# Side-chain swaps in a nanobody against a YdhG-like protein

The starting design is a 126-residue nanobody (VHH) that has no reliably predicted position on its target, a YdhG-like domain-containing protein from Micrococcales. All structures here are computed, and every verdict on binding comes from a predicted interface score rather than a measurement.

Target sequence, possibly one domain of the protein: MASTPVTTYVAGLAPPLREVAERLVEILDAGLEGRDGVMWHGHPVWMDGKTPVAGFKAYSAYVTLMLWQGQRIDDATGRLAGSGSAQMASTKIATVDDIGEATISGWLQAVDDLPAA

Starting nanobody: EVQLLESGGGLVQAGDSLRLSCAASGRTFFLRYMGWFRQAPGKEREFVAAIRGYDGITYYADSVKGRFTISRDNAKNTVYLQMNSLKPEDTAIYYCAAFRARKYASPDVASDYNYWGQGTQVTVSS

This is the structural model for those sequences.
């Protein structure tokens, strides 16, 4: 569930990135029920306890969606690219039309179904 | 909010086939499973079949394996139950059900399902 600092962050973004971020909050809240959306290292992150699961960060031209276990899932779309740590993957989203809500929801569900370790 | 609408029930003879449909509407992108349960007179609601939305993996009760096939049309947000070789013991109200993304949820446990259709009657005469 997104916290007030997260919604404040989103409200401060300029269009079209604000609309992208608003939609991502909706998708992440629905897909990661029971996980808190907090500000972590200056951007929104949905946490399972102390473990980050998914988050996003707005840049000048796009929002980067990050999945901390994103390299461990099968991504048929090819939209996830490895970034940061060995297991992390991300994708860049410039407009609401780029989001692909069913695709992102499927990634979140696949992450939840990953075996521990 | 998600709404489920079943159709396709009816009266048939043993050995016949029926196809049930369940159309989902509303904010469906977070649904992990869609499936079917049934309830015969005087019995508890029992699991029939389910399909996992993101990869299409299917689950069946032992009593229907080989006779029933669950499938999904992603473009229509619709799940189908093809019921072949129907038997009188398949007579029941069939309920479409769905549940939202949750860690450690099970497709065959009715109490895990958040959304239910109104039910459609299937009657199989001998």
């Amino acid at each position: 569930m997104a916290s007030t600092p997260v919604t404040t962050y989103v409200a401060g973004l300029a269009p079209p990135l604000r609309e992208v971020a608003e939609r991502l909050v909706e998708i992440l809240d629905a897909g990661l029920e029971g996980r808190d959306g907090v500000m972590w290292h200056g951007h929104p992150v949905w946490m399972d306890g102390k473990t980050p699961v998914a988050g996003f960060k707005a840049y000048s031209a796009y929002v980067t969606l990050m999945l901390w276990q994103g390299q461990r899932i099968d991504d048929a779309t090819g939209r996830l690219a490895g970034s940061g740590s060995a297991q992390m993957a991300s994708t860049k989203i410039a407009t609401v039309d780029d989001i692909g809500e069913a695709t992102i929801s499927g990634w979140l569900q696949a992450v939840d179904d990953l075996p521990a370790a | 909010e998600v709404q489920l609408l079943e159709s396709g029930g009816g009266l048939v003879q043993a050995g016949d086939s029926l196809r049930l449909s369940c159309a989902a509407s509303g904010r469906t992108f977070f649904l992990r499973y869609m499936g079917w349960f049934r309830q015969a007179p005087g019995k508890e609601r029992e699991f029939v079949a389910a399909i996992r939305g993101y990869d299409g993996i299917t689950y069946y009760a032992d009593s229907v394996k080989g006779r029933f096939t669950i499938s999904r049309d992603n473009a229509k947000n619709t799940v189908y139950l093809q019921m072949n070789s129907l038997k009188p013991e398949d007579t029941a109200i069939y309920y479409c059900a769905a549940f939202r993304a949750r860690k450690y949820a099970s497709p065959d446990v009715a109490s895990d399902y958040n959304y239910w259709g109104q039910g459609t009657q299937v009657t199989v005469s001998s």

Residues are numbered sequentially along each chain, with no antibody scheme. Every swap is in the binder, and each mutant is built on and compared with the template, meaning the best design so far.

1. Tyr54Phe ranks lower than the starting design. The swap keeps an aromatic ring in CDR2 but removes its hydroxyl, and with it a means of hydrogen bonding. Neither version can be placed reliably on the target, so there are no contacts to explain the drop.

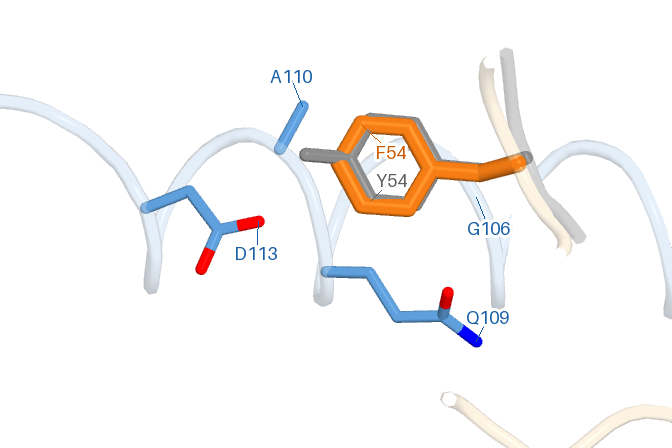
Tyr54Phe is shown with the old side chain in gray, the new one in orange, and target Gly106, Gln109, Ala110 and Asp113 in blue. The close-ups each come from a single predicted structure, whose polar contacts are dashed; only those that persist from model to model count as bonds in the text.

2. Arg32Lys + Asp55Asn + Ala101Ser is inferior by the score and is set aside. It makes a conservative change in each CDR: a different basic group, an amide for an acid, and an added hydroxyl. The binder's position stays uncertain, and no single swap can be blamed.

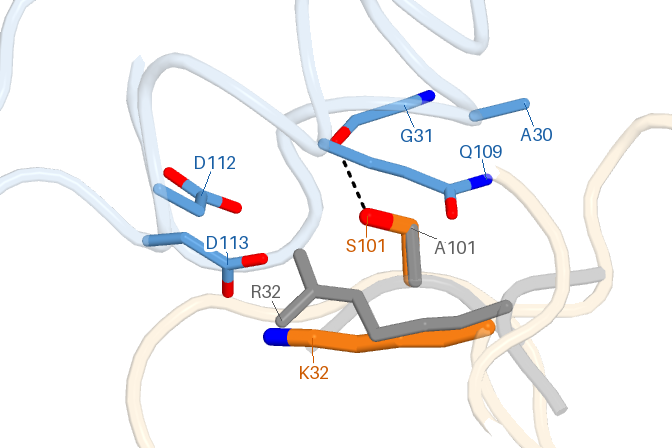
Ala101Ser and Arg32Lys are shown with target Ala30, Gly31, Gln109, Asp112 and Asp113.

3. Arg32Lys alone ranks higher and becomes the template. The nanobody now takes a definite position, with Lys32 of CDR1 lying against target Gln109 and forming a salt bridge to target Asp113, one helical turn along. Arginine is positive too, so the advantage probably lies in how lysine's smaller tip fits. The previous mutant's loss evidently involves one or both of its other swaps.

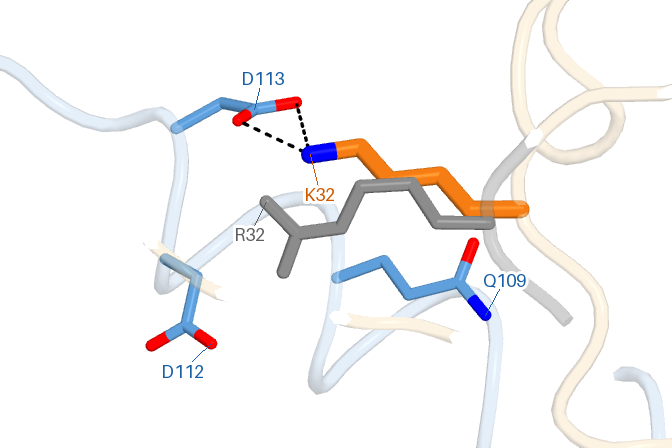
Arg32Lys is shown with target Gln109, Asp112 and Asp113.

4. Phe29Leu + Lys32Arg + Asp112Glu is predicted to be very harmful. In the template, Phe29 of CDR1 rests against target Ile27, Ala30 and Glu101, and its backbone hydrogen-bonds to target Ser105. The binder's Asp112, in CDR3, has no regular partner. The mutant loses its defined placement. Undoing the Lys32 swap is a likely cause, though the three changes are not separated here.

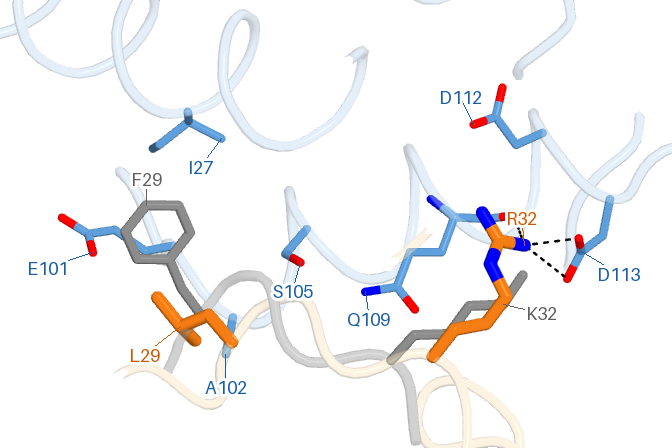
Phe29Leu and Lys32Arg appear with target residues including Ile27, Glu101, Ser105, Gln109 and Asp113.

5. Phe29Lys ranks far below the template. A charged amine replaces the ring that lay on target Ile27, Ala30 and Glu101, and the binder no longer docks convincingly. Despite the glutamate, this partly nonpolar patch seems a poor home for a long, positive side chain.

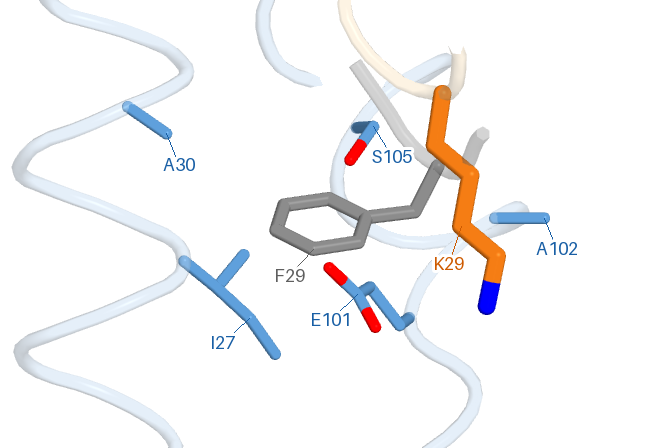
Phe29Lys is shown with target Ile27, Ala30, Glu101, Ala102 and Ser105.

6. Arg102His is predicted to be harmless but brings no gain, so the template stands. This CDR3 arginine only grazes target Glu33, and the shorter histidine makes no lasting contact. There appears to be little to lose here.

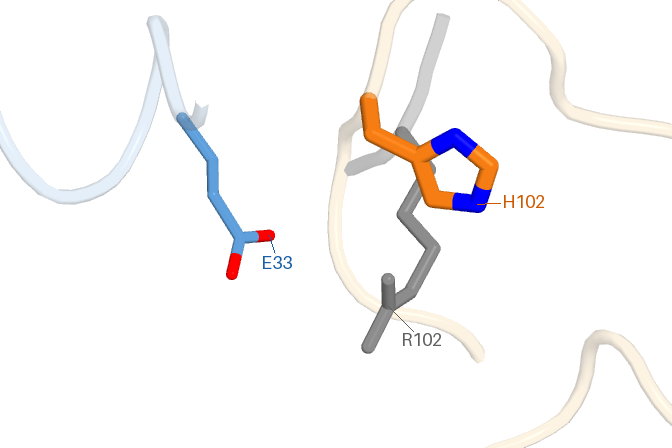
Arg102His is shown with target Glu33.

7. Tyr104Lys is superior by the score and joins Lys32 in the template. Neither side chain at this CDR3 position touches the target consistently in this comparison. Elsewhere, the backbone of binder Phe30 gains a hydrogen bond to target Gln109, while binder Arg100 loses its salt bridge to target Glu33. Extra positive charge may suit this acidic surface, or the loop may settle differently, but the contacts give no clear explanation.

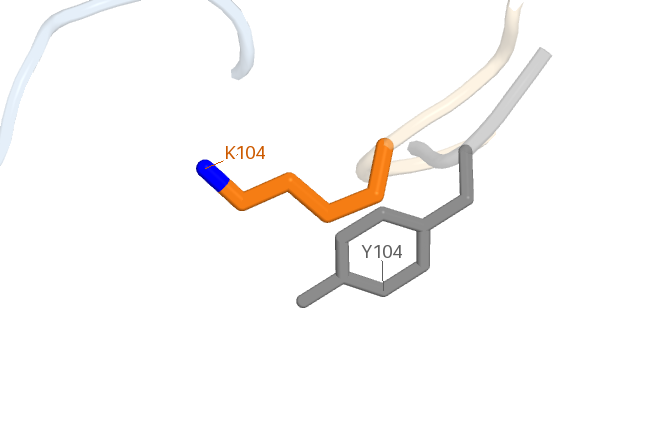
Tyr104Lys is shown with no target residue close enough to draw.

8. With Leu31Asp + Lys32His + Ala101Asn, the design ranks far lower. In the template, binder Leu31 brushes target Gln109, binder Ala101 and Lys32 both lean on it, and the lysine also pairs with target Asp113. The mutant has no dependable placement. Histidine is short and mostly neutral, a new aspartate could be repelled by the target's acids, and asparagine may crowd the glutamine. Any of these could contribute.

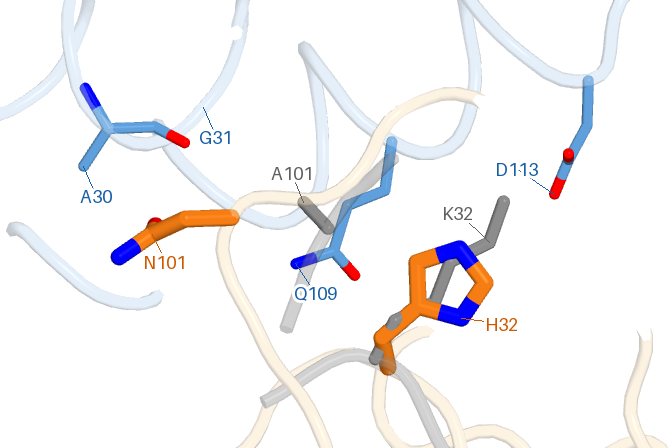
Ala101Asn and Lys32His are shown with target Ala30, Gly31, Gln109 and Asp113, the mutant being laid onto the earlier design's pose.

9. Phe29Arg is far inferior by the score. In the current template, the ring sits on target Glu101 and Ala102. Arginine stays against that glutamate and forms a salt bridge with it, while binder Phe30 gains contact with target Ser105. However, the new charge also comes close to target Arg23, and the contact with target Ala102 goes. Repulsion and poorer packing plausibly outweigh the salt bridge, consistent with lysine's poor showing here.

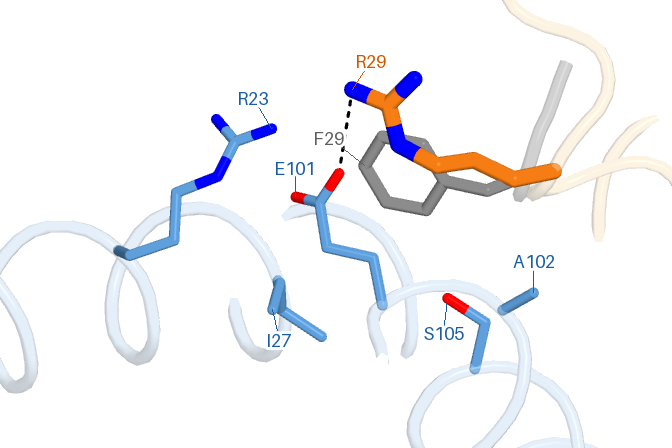
Phe29Arg appears with target Arg23, Ile27, Glu101, Ala102 and Ser105.

10. Lys32Asn is predicted to be very harmful. Asparagine still lies against target Gln109 and adds hydrogen bonds to the backbone and side chain of target Ser105. Binder Tyr33 also comes into contact with target Gln109 and hydrogen-bonds to target Asp113. Gone are the lysine's salt bridge to that aspartate and the backbone hydrogen bond from binder Phe30 to the glutamine. Neutral hydrogen bonds apparently cannot replace a well-placed charge.

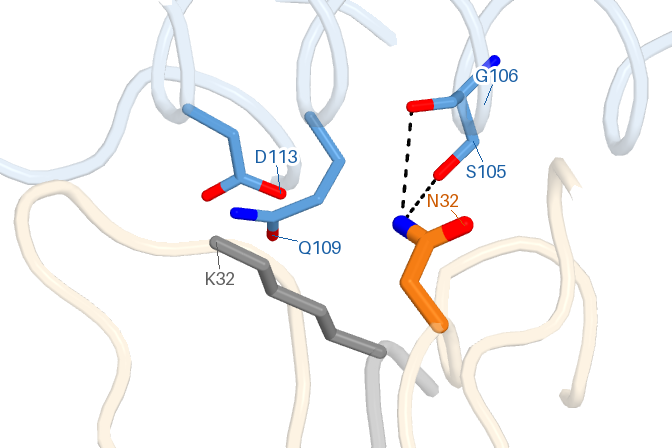
Lys32Asn is shown with target Ser105, Gly106, Gln109 and Asp113.

11. Phe29Ala ranks about level with the template and is not adopted. Alanine touches target Glu101 and Ala102 as the ring did, and neighboring binder Phe30 picks up contacts with target Glu101 and Ser105. The ring therefore looks dispensable, which suggests that lysine and arginine suffer here from the charge they bring more than from the bulk they remove.

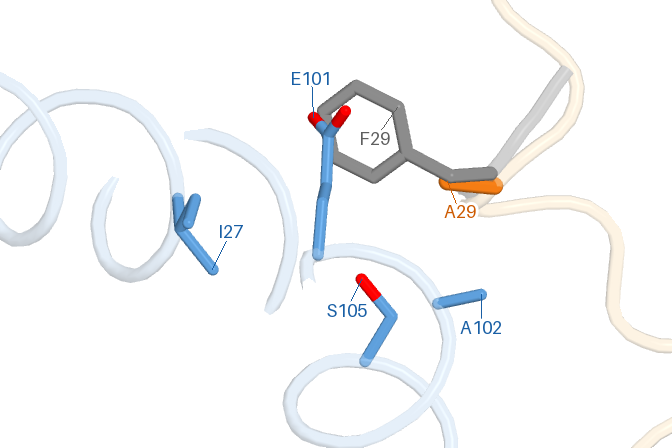
Phe29Ala is shown with target Ile27, Glu101, Ala102 and Ser105.

12. Asp112Glu leaves the score essentially unchanged, and the template is retained. This CDR3 acid keeps its charge and finds no regular target partner at either length. The backbone hydrogen bond from binder Phe30 to target Gln109 disappears at no evident cost, which points further to the lost salt bridge as the trouble in Lys32Asn.

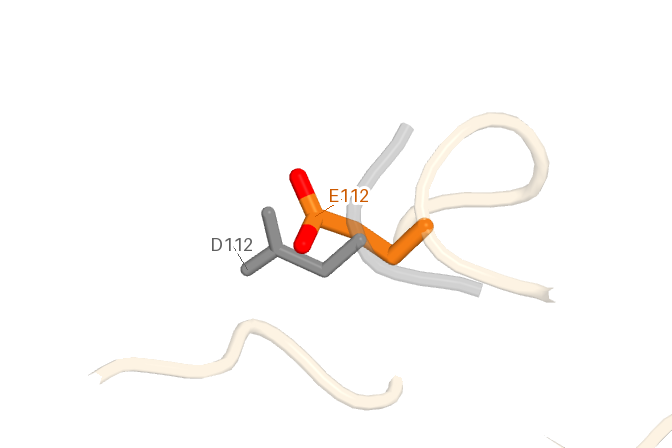
The binder's Asp112Glu is shown with no target residue near enough to include.

13. Arg52Tyr ranks much lower. In the template, this CDR2 arginine forms a salt bridge with target Asp113, the same carboxylate that binder Lys32 engages. With a neutral aromatic ring in its place, the prediction no longer settles on a binding position. The aspartate seems to need both positive partners.

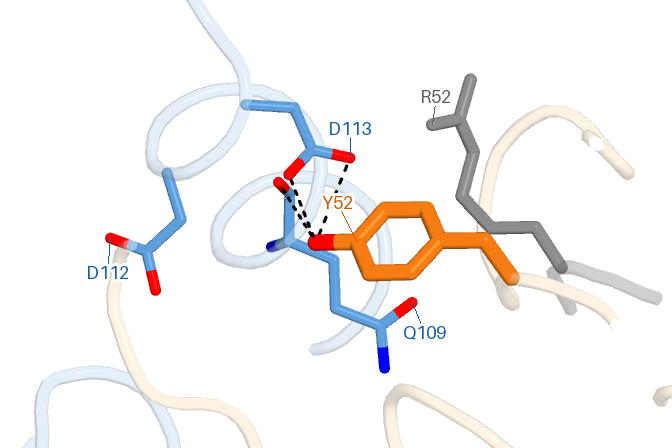
Arg52Tyr appears with target Gln109, Asp112 and Asp113.

14. Phe29Ala + Phe99Ile + Ala105Pro is predicted to be helpful, and all three swaps enter the template. Binder Ala29 keeps the contacts with target Glu101 and Ala102, and its backbone hydrogen-bonds to target Ser105. Binder Phe30 gains packing against target Gly31, Glu101 and Ser105 while giving up its backbone bond to target Gln109. CDR3 positions 99 and 105 have no persistent target contact before or after. Since Phe29Ala alone is neutral, the gain appears to need at least one CDR3 swap, perhaps through a reshaped or stiffer loop.

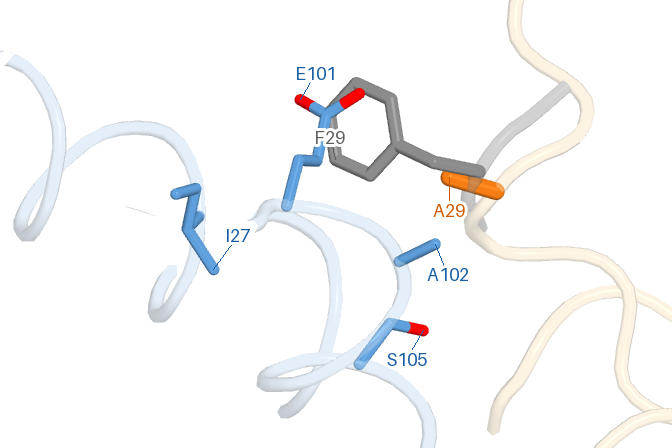
Phe29Ala appears with target Ile27, Glu101, Ala102 and Ser105.

15. Phe30Leu + Gly53Ser + Ile57Ala scores about the same and is not carried forward. Binder Phe30 spans target Ile27, Ala30, Gly31, Glu101 and Ser105, whereas leucine reaches only the alanine, and binder Ala29 loses its backbone hydrogen bond. In CDR2, Ser53 just skims target Gln109, and position 57 remains without a partner. Meanwhile, binder Arg100 gains a hydrogen bond to the backbone of target Ala30, and binder Lys103 settles against target Arg35. These gains may offset the thinner CDR1 packing.

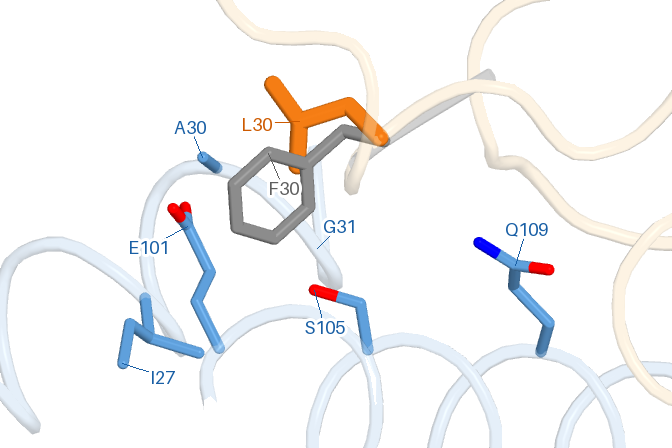
Phe30Leu is shown with target Ile27, Ala30, Gly31, Glu101, Ser105 and Gln109.

16. Arg100Lys is predicted to be harmless, though no improvement, so arginine stays. Both side chains form a salt bridge from CDR3 to target Glu33. This loop glutamate appears to accept either basic group, in contrast to the preference seen at binder position 32.

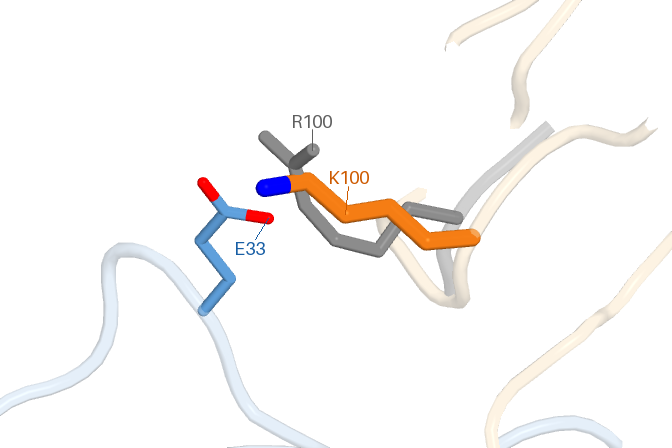
Arg100Lys is shown with target Glu33.

The best design overall is mutant 14, which carries Phe29Ala + Arg32Lys + Phe99Ile + Tyr104Lys + Ala105Pro relative to the start. It ranks far higher than the starting nanobody, and its interface is predicted with confidence.

Final sequence: EVQLLESGGGLVQAGDSLRLSCAASGRTAFLKYMGWFRQAPGKEREFVAAIRGYDGITYYADSVKGRFTISRDNAKNTVYLQMNSLKPEDTAIYYCAAIRARKKPSPDVASDYNYWGQGTQVTVSS

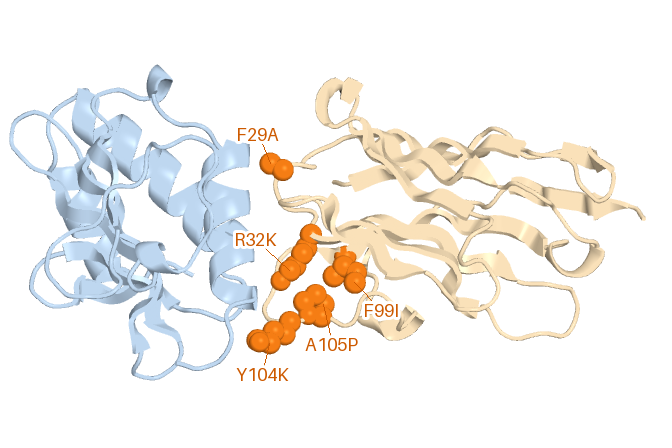
The whole final complex is shown with the target in pale blue, the binder in pale orange, and the side chains that differ from the start as orange spheres.

What the predictions favor most clearly is well-fitted positive charge around target Asp113, supplied by lysine at binder position 32 and arginine at 52. Binder Tyr54 hydrogen-bonds to the same aspartate and lies along target Gly106, Gln109 and Ala110, so its hydroxyl looks worth keeping, although its removal was tested only before the binder had a defined position. The small binder Ala101 also rests on target Gln109.

Beside this charged center, the predictions favor uncharged CDR1 side chains. Alanine suffices at binder position 29, and Phe30 covers the helical surface around target Ile27 and Ser105, with leucine tolerated in one combination. Basic binder residues meet the surrounding acids: Arg27 pairs with target Glu101, arginine or lysine at 100 with target Glu33, and Lys103 with target Asp48. Binder Lys104 is favored and, in the final model, hydrogen-bonds to the backbone of target Leu114. Binder Ile99 and Pro105 are supported only as a set with Ala29.

The predictions argue against arginine or asparagine at binder position 32, tyrosine in place of Arg52, and lysine or arginine at 29, near target Arg23. A new hydrogen bond or salt bridge does not appear to pay when it displaces a charge pair at target Asp113 or brings like charges together.